The target is the TATA-binding protein interacting (TIP20) domain-containing protein of Hydatigena taeniaeformis.

Target sequence: MIKLLHLIIETHAYESYKELADTLNEITQTAISDPFYRVCYEGMDLAQILVQRKPLDQIPSMVTLFPVLLNELKMDKCDLELKEKAMDAVSNFIEQLGQDLSPDCLQETLNQFTNYLDSETTRISAIRSLSVIYAYGVTLKKAVLI

Starting minibinder sequence: GGGEEGGGSEEEKEEKLLKIIKEDRKDFKELKKKIKKVIEEEEDEEIKFAKIAKLAKKAEPKALRTERRKLRILQ

Here is the predicted structure of the unmutated complex.
Amino acid sequence: MIKLLHLIIETHAYESYKELADTLNEITQTAISDPFYRVCYEGMDLAQILVQRKPLDQIPSMVTLFPVLLNELKMDKCDLELKEKAMDAVSNFIEQLGQDLSPDCLQETLNQFTNYLDSETTRISAIRSLSVIYAYGVTLKKAVLI
Amino acid sequence: GGGEEGGGSEEEKEEKLLKIIKEDRKDFKELKKKIKKVIEEEEDEEIKFAKIAKLAKKAEPKALRTERRKLRILQ
């Protein structure tokens, strides 16, 4: 079911699913928090396509998804694939929403990515996630400050 | 070369791998230290992100090469 929703969002204009936006947000939050590996993974994947395709009037609801994703990143997960997916999703949200996200959430994300550098199993994904947010910082600050 | 039967070659692989892991651990410890310093010292959120991301971007090529070296030894 969640994979079908992902396909619909990927292949349709927002106007086609606009009336379902609140329902999609609720489904996404529930799926991300689900203890079953496959549901959790697909929920994070759905969140990623939603934020990549978000219209301006959906930014507040996308911002509310970020703490849910960040909580998944903070959990001590046994499954490496889930840890990597959480890092990917969180970094995509920062890339797409950075200026709208709270400074506290951004700080906590940096702390979590930095901690993932300690483990040989997660450090490559952590470096890549940190590198993804570079484009956001470089575009905005290098153009202004340097 | 020599040493224990059949174990000499595997022992040499283990010793080489441990050396690479130790070097890798030192490199990441240094990177983490630099990132933590930026987090503590930089007040501007966007500059903080840019500096940390730049450090990660600079470290990424060697980190990937070292990972490939470890995998070749384990092969």

Every structure and binding outcome here comes from prediction, and none has been measured.

Rate I21R/I39M, made on the starting binder: does it help, hurt, or make no difference?

Result: It helps greatly in the prediction and becomes the baseline, the design that later changes build on. In the binder's first helix, Ile21 only grazes the target's Glu120, whereas positively charged Arg21 forms a salt bridge with it. Ile39 brushes several target residues, while flexible Met39 settles against Leu110. Both look useful, but their shares cannot be separated.

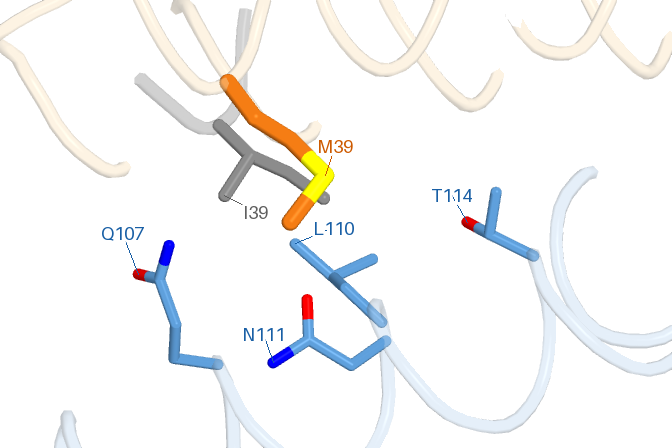
I39M near the target's Gln107, Leu110, Asn111 and Thr114, with the old side chain gray, the new one orange and target residues blue. Here and below, any dashes link polar atoms that lie close in one sampled model; the text goes by what most predictions agree on, which may be fewer bonds.

If we introduce E46H/A63W, should we expect the binder to improve?

Result: No, expect a steep decline. In the binder's second helix, Glu46 rests against the target's Lys142, and Ala63 lightly touches Ile124 and Ile127. The variant cannot be placed reliably on the target, so lost charge and added bulk are only possible causes.

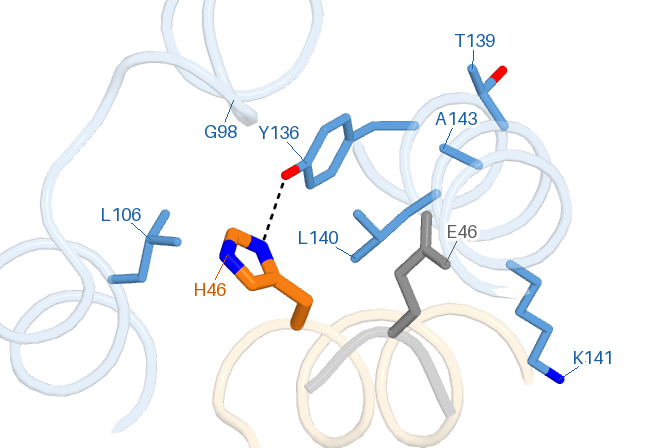
E46H with the target's Tyr136, Leu140 and Lys141.

Tell me plainly: does D24Q/L31F/E46D/A56F help or harm binding?

Result: It harms predicted binding badly. In the baseline, Asp24 pairs with the target's Arg123, Leu31 meets Leu117, Glu46 meets Lys142, and Ala56 sits against Leu130 and Ser131. No dependable complex emerges for the variant. Removing a salt bridge while inserting two aromatic rings may be more than this interface can absorb.

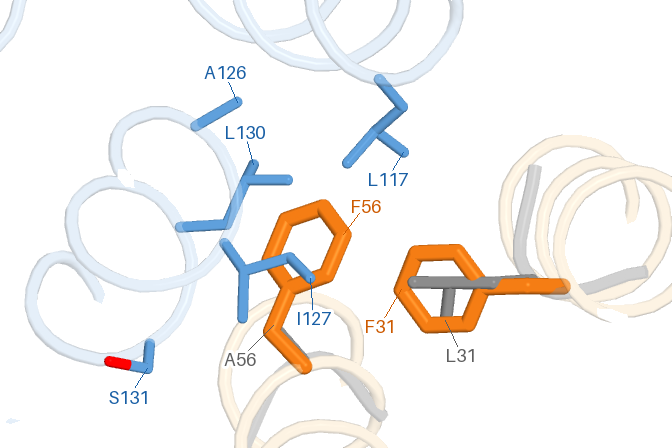
A56F and L31F overlaid on the baseline pose, with the target's Leu117, Ile127 and Leu130.

Rate F28L/E60L: helpful, harmful or neutral?

Result: Harmful, by prediction. In the first helix, Phe28 covers the target's Arg123 and Ile127, but the smaller Leu28 reaches only Arg123. In the second, Leu60 keeps Glu60's contact with Ile127 and lies against Arg128 without the former salt bridge. Either change could be responsible.

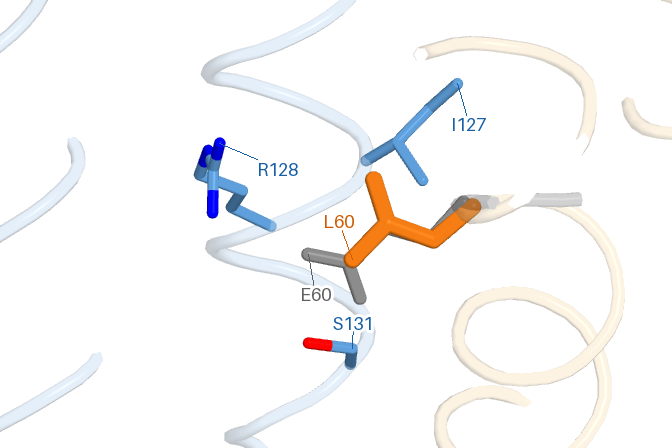
E60L with the target's Ile127, Arg128 and Ser131.

Should we expect an improvement from D24F?

Result: No, expect a large decline. The binder's Asp24 forms a salt bridge with the target's Arg123, and Phe24 exchanges it for nonpolar contact with Ile124. Because this change stands alone, it suggests that a negative charge facing Arg123 is worth more than extra hydrophobic surface.

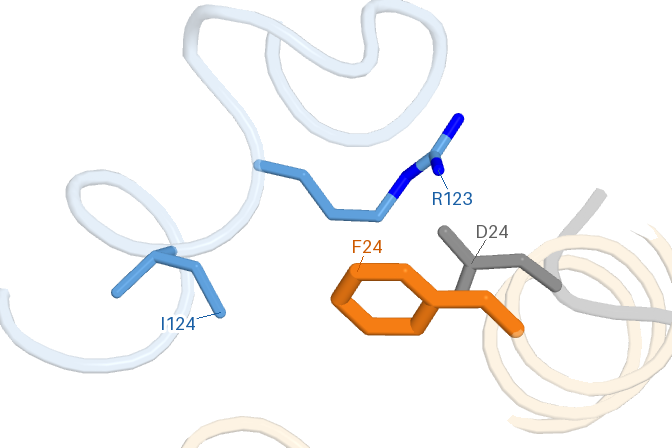
D24F with the target's Arg123 and Ile124.

Does E45M help or harm binding?

Result: It helps predicted binding and joins the baseline. Near the start of the binder's second helix, Glu45 hardly reaches the target's Pro103, while Met45 lies against both Pro103 and Leu106. This patch is nonpolar, so a greasy, adaptable side chain probably suits it better than a carboxylate that prefers water.

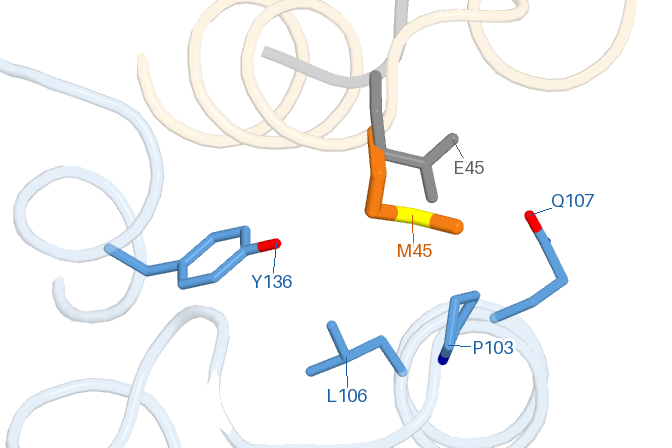
E45M with the target's Pro103, Leu106, Gln107 and Tyr136.

How would you rate D24S/L31A/M45Y/E67K?

Result: It is predicted to hurt severely. The binder shifts, and three positions lose steady contact: Ser24 gives up the salt bridge to the target's Arg123, Ala31 leaves Leu117 and Ile127, and Lys67 leaves Ile124. Tyr45 keeps Leu106 but trades Pro103 for Gln107. The combined losses plausibly explain the drop.

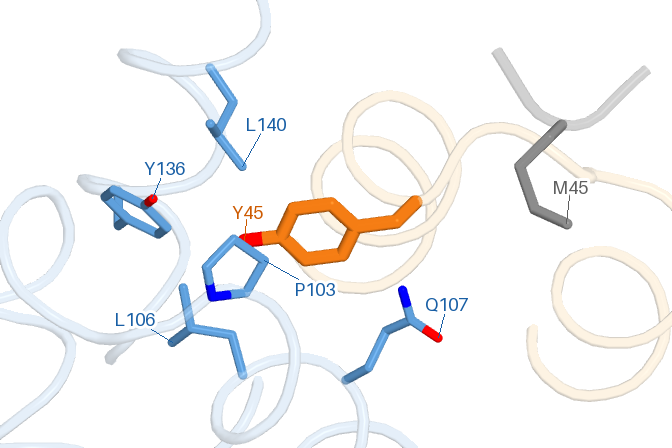
M45Y with the target's Pro103, Leu106 and Gln107, the old binder overlaid on the new pose.

If we introduce F49Y/K57P, should the binder improve?

Result: No, expect a decline. Tyr49 keeps Phe49's contacts with the target's Ile94, Leu106, Leu110, Ile133 and Tyr136, and adds a hydrogen bond to the Leu106 backbone. Pro57 touches Ser131, as Lys57 does. These contacts do not explain the loss, though proline may strain the binder's second helix, and a hydroxyl can be costly to bury.

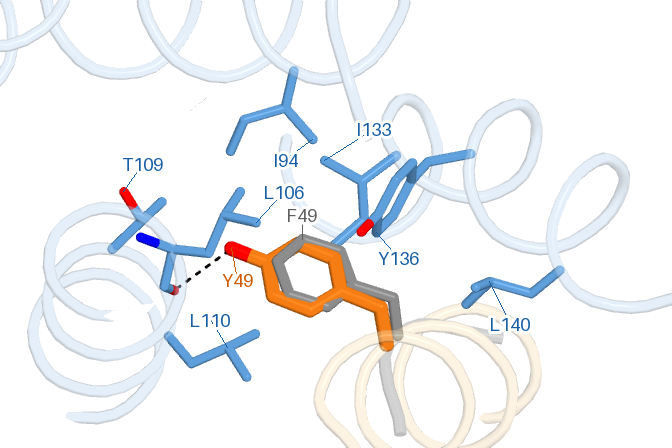
F49Y with the target's Ile94, Leu106, Leu110 and Ile133.

Plainly put, does K48Q help or harm?

Result: Neither, really, as modelled, and the baseline stays. In the binder's second helix, Gln48 keeps Lys48's contact with the target's Leu110 but drops its hydrogen bond to Gln107. That bond seems to add little, perhaps because water can satisfy both partners.

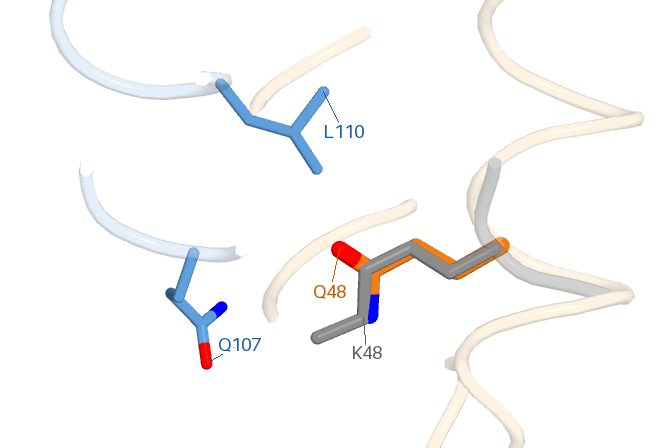
K48Q with the target's Gln107 and Leu110.

Rate G8L/F28I/M45L/K70I: helpful, harmful or neutral?

Result: Neutral in the prediction, so it is not kept. Binder position 8 makes no steady target contact either way. Ile28 preserves Phe28's contacts with the target's Leu117 and Arg123, and Leu45 preserves Met45's with Pro103 and Leu106. Ile70 loses Lys70's salt bridge to Glu120 but also removes a positive charge near Arg123. Small gains and losses may cancel.

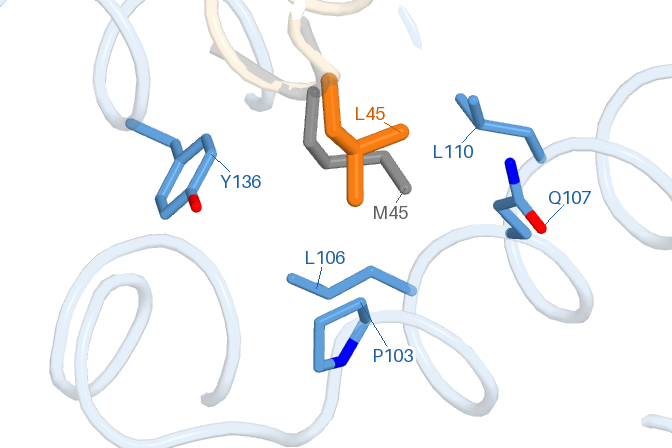
M45L with the target's Pro103, Leu106 and Leu110.

Would we expect R21E/I35L/E46Q/A50E to improve the binder?

Result: No, expect a decline. Glu21 gains a salt bridge to the target's Arg123 but sets a negative charge beside Glu120, formerly Arg21's partner. Gln46 loses Glu46's pairing with Lys142, and Glu50 loses Ala50's contact with Ile146. Leu35 fits closer to Thr114 than Ile35 does, apparently too little to compensate.

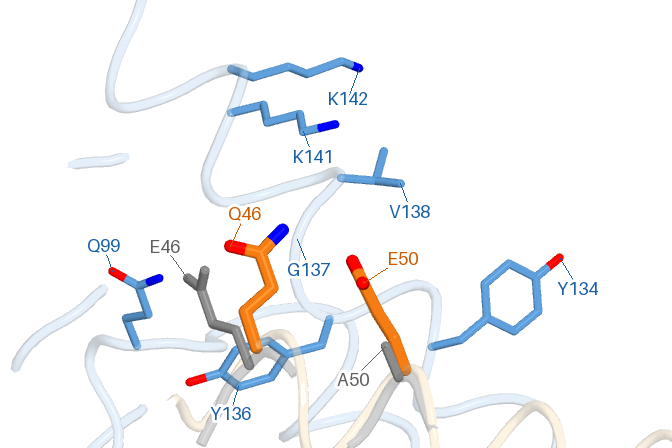
E46Q and A50E with the target's Tyr134, Tyr136, Lys141 and Lys142.

Tell me whether A56Y helps or harms binding.

Result: It harms predicted binding. Ala56, midway along the binder's second helix, sits against the target's Leu130 and Ser131. Tyr56 reaches Phe113, Leu117, Ala126, Ile127 and Leu130, and hydrogen bonds to the backbone of Phe113 and Thr114. Yet the binder's Leu31, Met39 and Glu46 each lose a contact, suggesting that the large ring disturbs the surrounding fit.

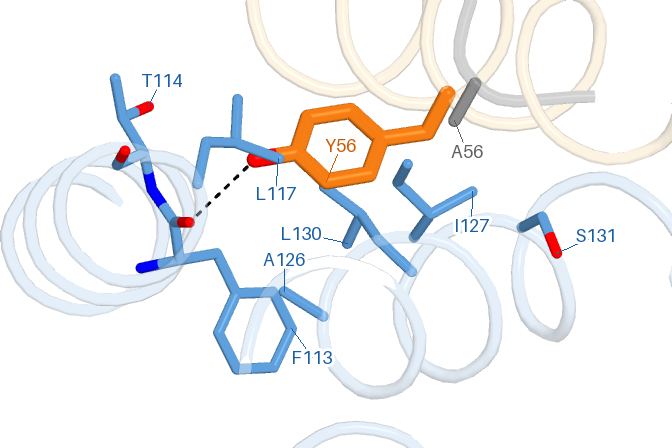
A56Y with the target's Phe113, Thr114, Leu117, Ile127 and Leu130.

What rating does K57R/E60M earn?

Result: It helps, by prediction, and becomes the baseline. Lys57 only rests against the target's Ser131, while Arg57 also hydrogen bonds to its backbone and reaches Tyr134. Met60 gives up Glu60's salt bridge to Arg128 and hydrogen bond to Ser131, lying instead along Ile127 and Arg128. Those polar links appear replaceable, though neither change can be credited alone.

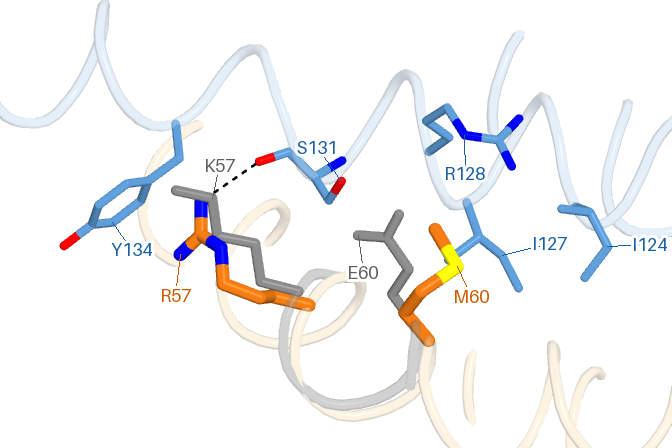
E60M and K57R with the target's Ile127, Arg128, Ser131 and Tyr134.

If we introduce F28L/K48A/R57H/E67D, should we expect improvement?

Result: No, expect a sharp decline. All four side chains get smaller. Leu28 loses the target's Asp118, Ala48 leaves Gln107 and Leu110, and Asp67 leaves Ile124. His57 still reaches Ser131 and Tyr134 but lacks Arg57's bond to the backbone. Contact thins along both binder helices, which may account for the drop.

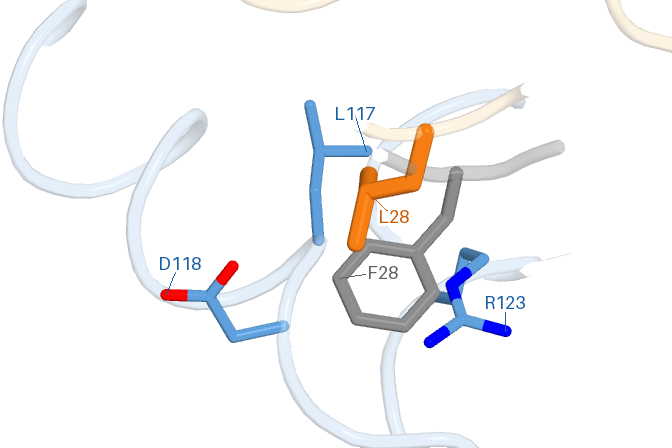
F28L with the target's Leu117, Asp118 and Arg123.

Does E46Q/I52M help binding or harm it?

Result: It harms predicted binding considerably. In this baseline, Glu46 only skims the target's Lys141, whereas Gln46 hydrogen bonds to Gln99 and touches Tyr136. Met52 meets Leu110, just as Ile52 does. The binder's Asp24 and Lys70 lose some packing against Arg123 and Glu120, but the contacts offer no clear reason for so large a fall.

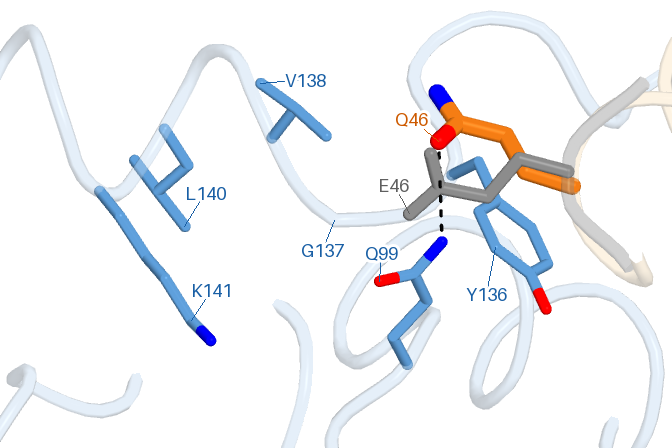
E46Q with the target's Gln99, Tyr136 and Lys141.

Rate F28I/E46Q/K48Q/F49L: helpful, harmful or neutral?

Result: Helpful in the prediction, and all four changes enter the baseline. Ile28 keeps the target's Leu117 and Arg123 but not Asp118. Gln46 moves from the edge of Lys141 onto Gln99 and Tyr134, while Gln48 leaves Gln107 and Leu110. Leu49 gives up Ile94 and Leu106 but holds Leu110 and Ile133, and the binder's Ile52 now reaches Ile133 too. Smaller hydrophobic residues may let the helices seat better. Only F49L is new to these trials, but it is never tested alone.

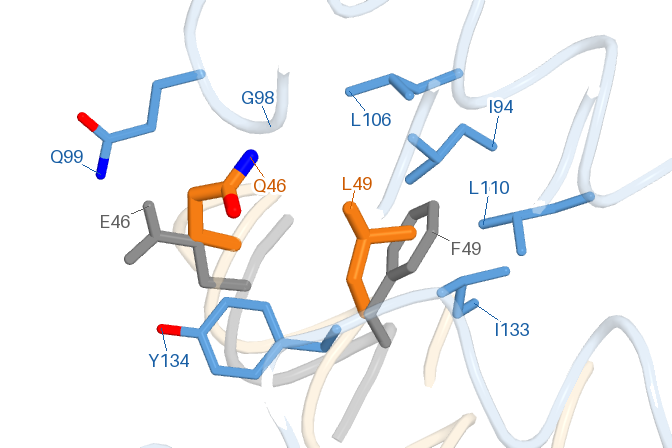
F49L and E46Q with the target's Gln99, Leu110, Ile133 and Tyr134.

Should we expect I28E/A56L to improve the binder?

Result: No, expect a major decline. The binder's Ile28 lies against the target's Leu117 and Arg123, and Ala56 against Leu130 and Ser131. With both replaced, no trustworthy binding arrangement is found. A charge beside Leu117, crowding at position 56, or both could be the cause.

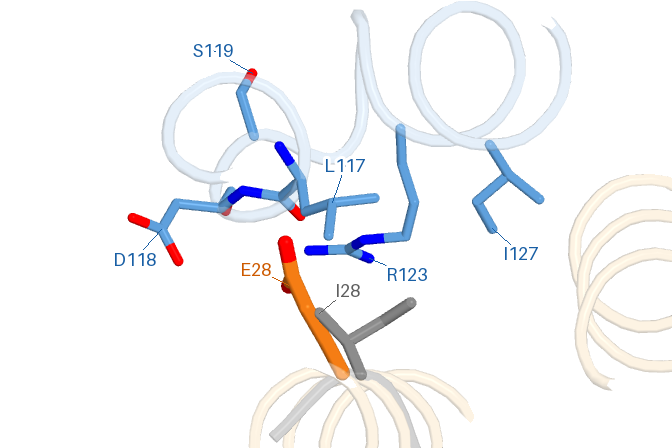
I28E overlaid on the baseline pose, with the target's Leu117, Asp118 and Arg123.

Tell me plainly: does A56D help or harm?

Result: It harms predicted binding severely, leaving no reliable model of the complex. Aspartate would put a charge where the binder's Ala56 holds a methyl group against the target's Leu130 and Ser131. Since tyrosine alone, and phenylalanine and leucine in combinations, also fare poorly here, the site probably needs something small and uncharged.

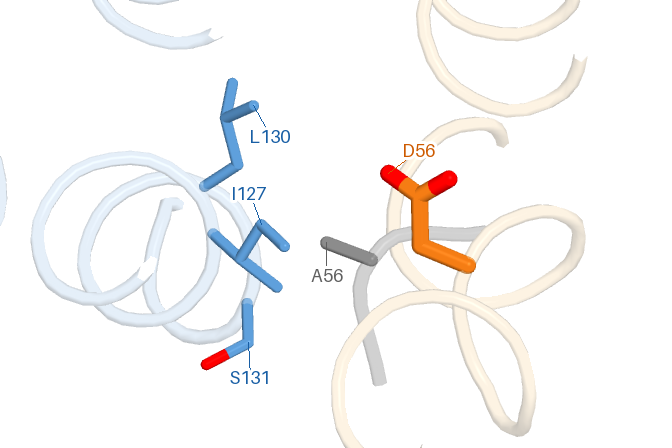
A56D overlaid on the baseline pose, with the target's Ile127, Leu130 and Ser131.

Rate I28F/K70I: does it help, hurt, or make no difference?

Result: It is predicted to hurt. Phe28 keeps Ile28's contact with the target's Arg123 but loses Leu117. Toward the end of the binder's second helix, Ile70 abandons Lys70's salt bridge to Glu120. Both losses are plausible causes, although Phe28 and Ile70 are each tolerated in earlier settings.

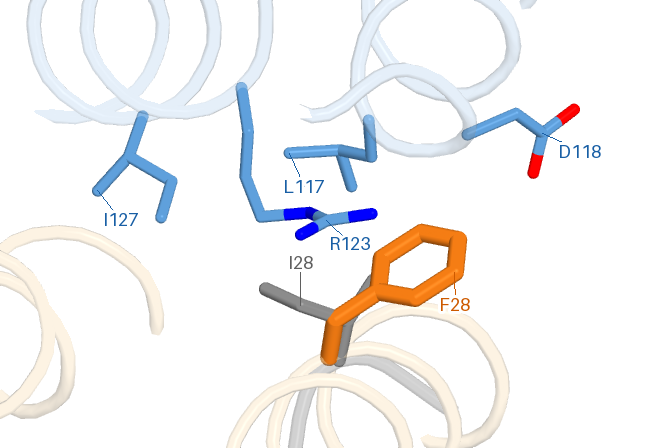
I28F with the target's Leu117, Asp118, Arg123 and Ile127.

The best design overall carries I21R/F28I/I39M/E45M/E46Q/K48Q/F49L/K57R/E60M. It is predicted to bind far better than the starting binder, with a confidently modelled interface.

Final sequence: GGGEEGGGSEEEKEEKLLKIRKEDRKDIKELKKKIKKVMEEEEDMQIQLAKIAKLARKAMPKALRTERRKLRILQ

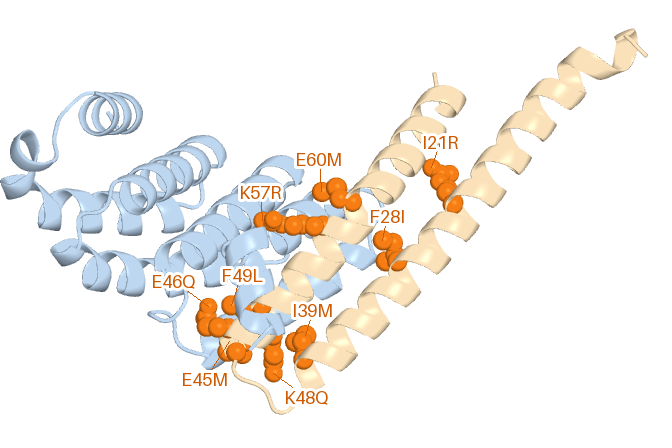
The whole final complex, with the target pale blue, the binder pale orange and side chains that differ from the start as orange spheres.

The predictions favor two binder helices that cover the target's nonpolar surface with medium-sized hydrophobic side chains. Met45 meets the target's Pro103 and Leu106, while Met39, Leu49 and Ile52 gather around Leu110, the latter two also reaching Ile133. Ile28 covers Leu117, and Leu31 and Met60 meet Ile127.

Around that core, the favored design matches charges: the binder's Asp24 with the target's Arg123, Arg21 and Lys70 with Glu120, and Lys32 with Asp118. Arg57 adds a hydrogen bond to the target's Ser131 backbone. Single changes give the clearest support to an acidic residue at binder position 24, a nonpolar one at 45 and alanine at 56, while lysine and glutamine serve about equally at 48.

The predictions argue against bulk or charge at position 56 and against giving up Asp24's salt bridge. More tentatively, they disfavor proline within the second helix and shortening several contacting side chains to the point that they lose touch with the target.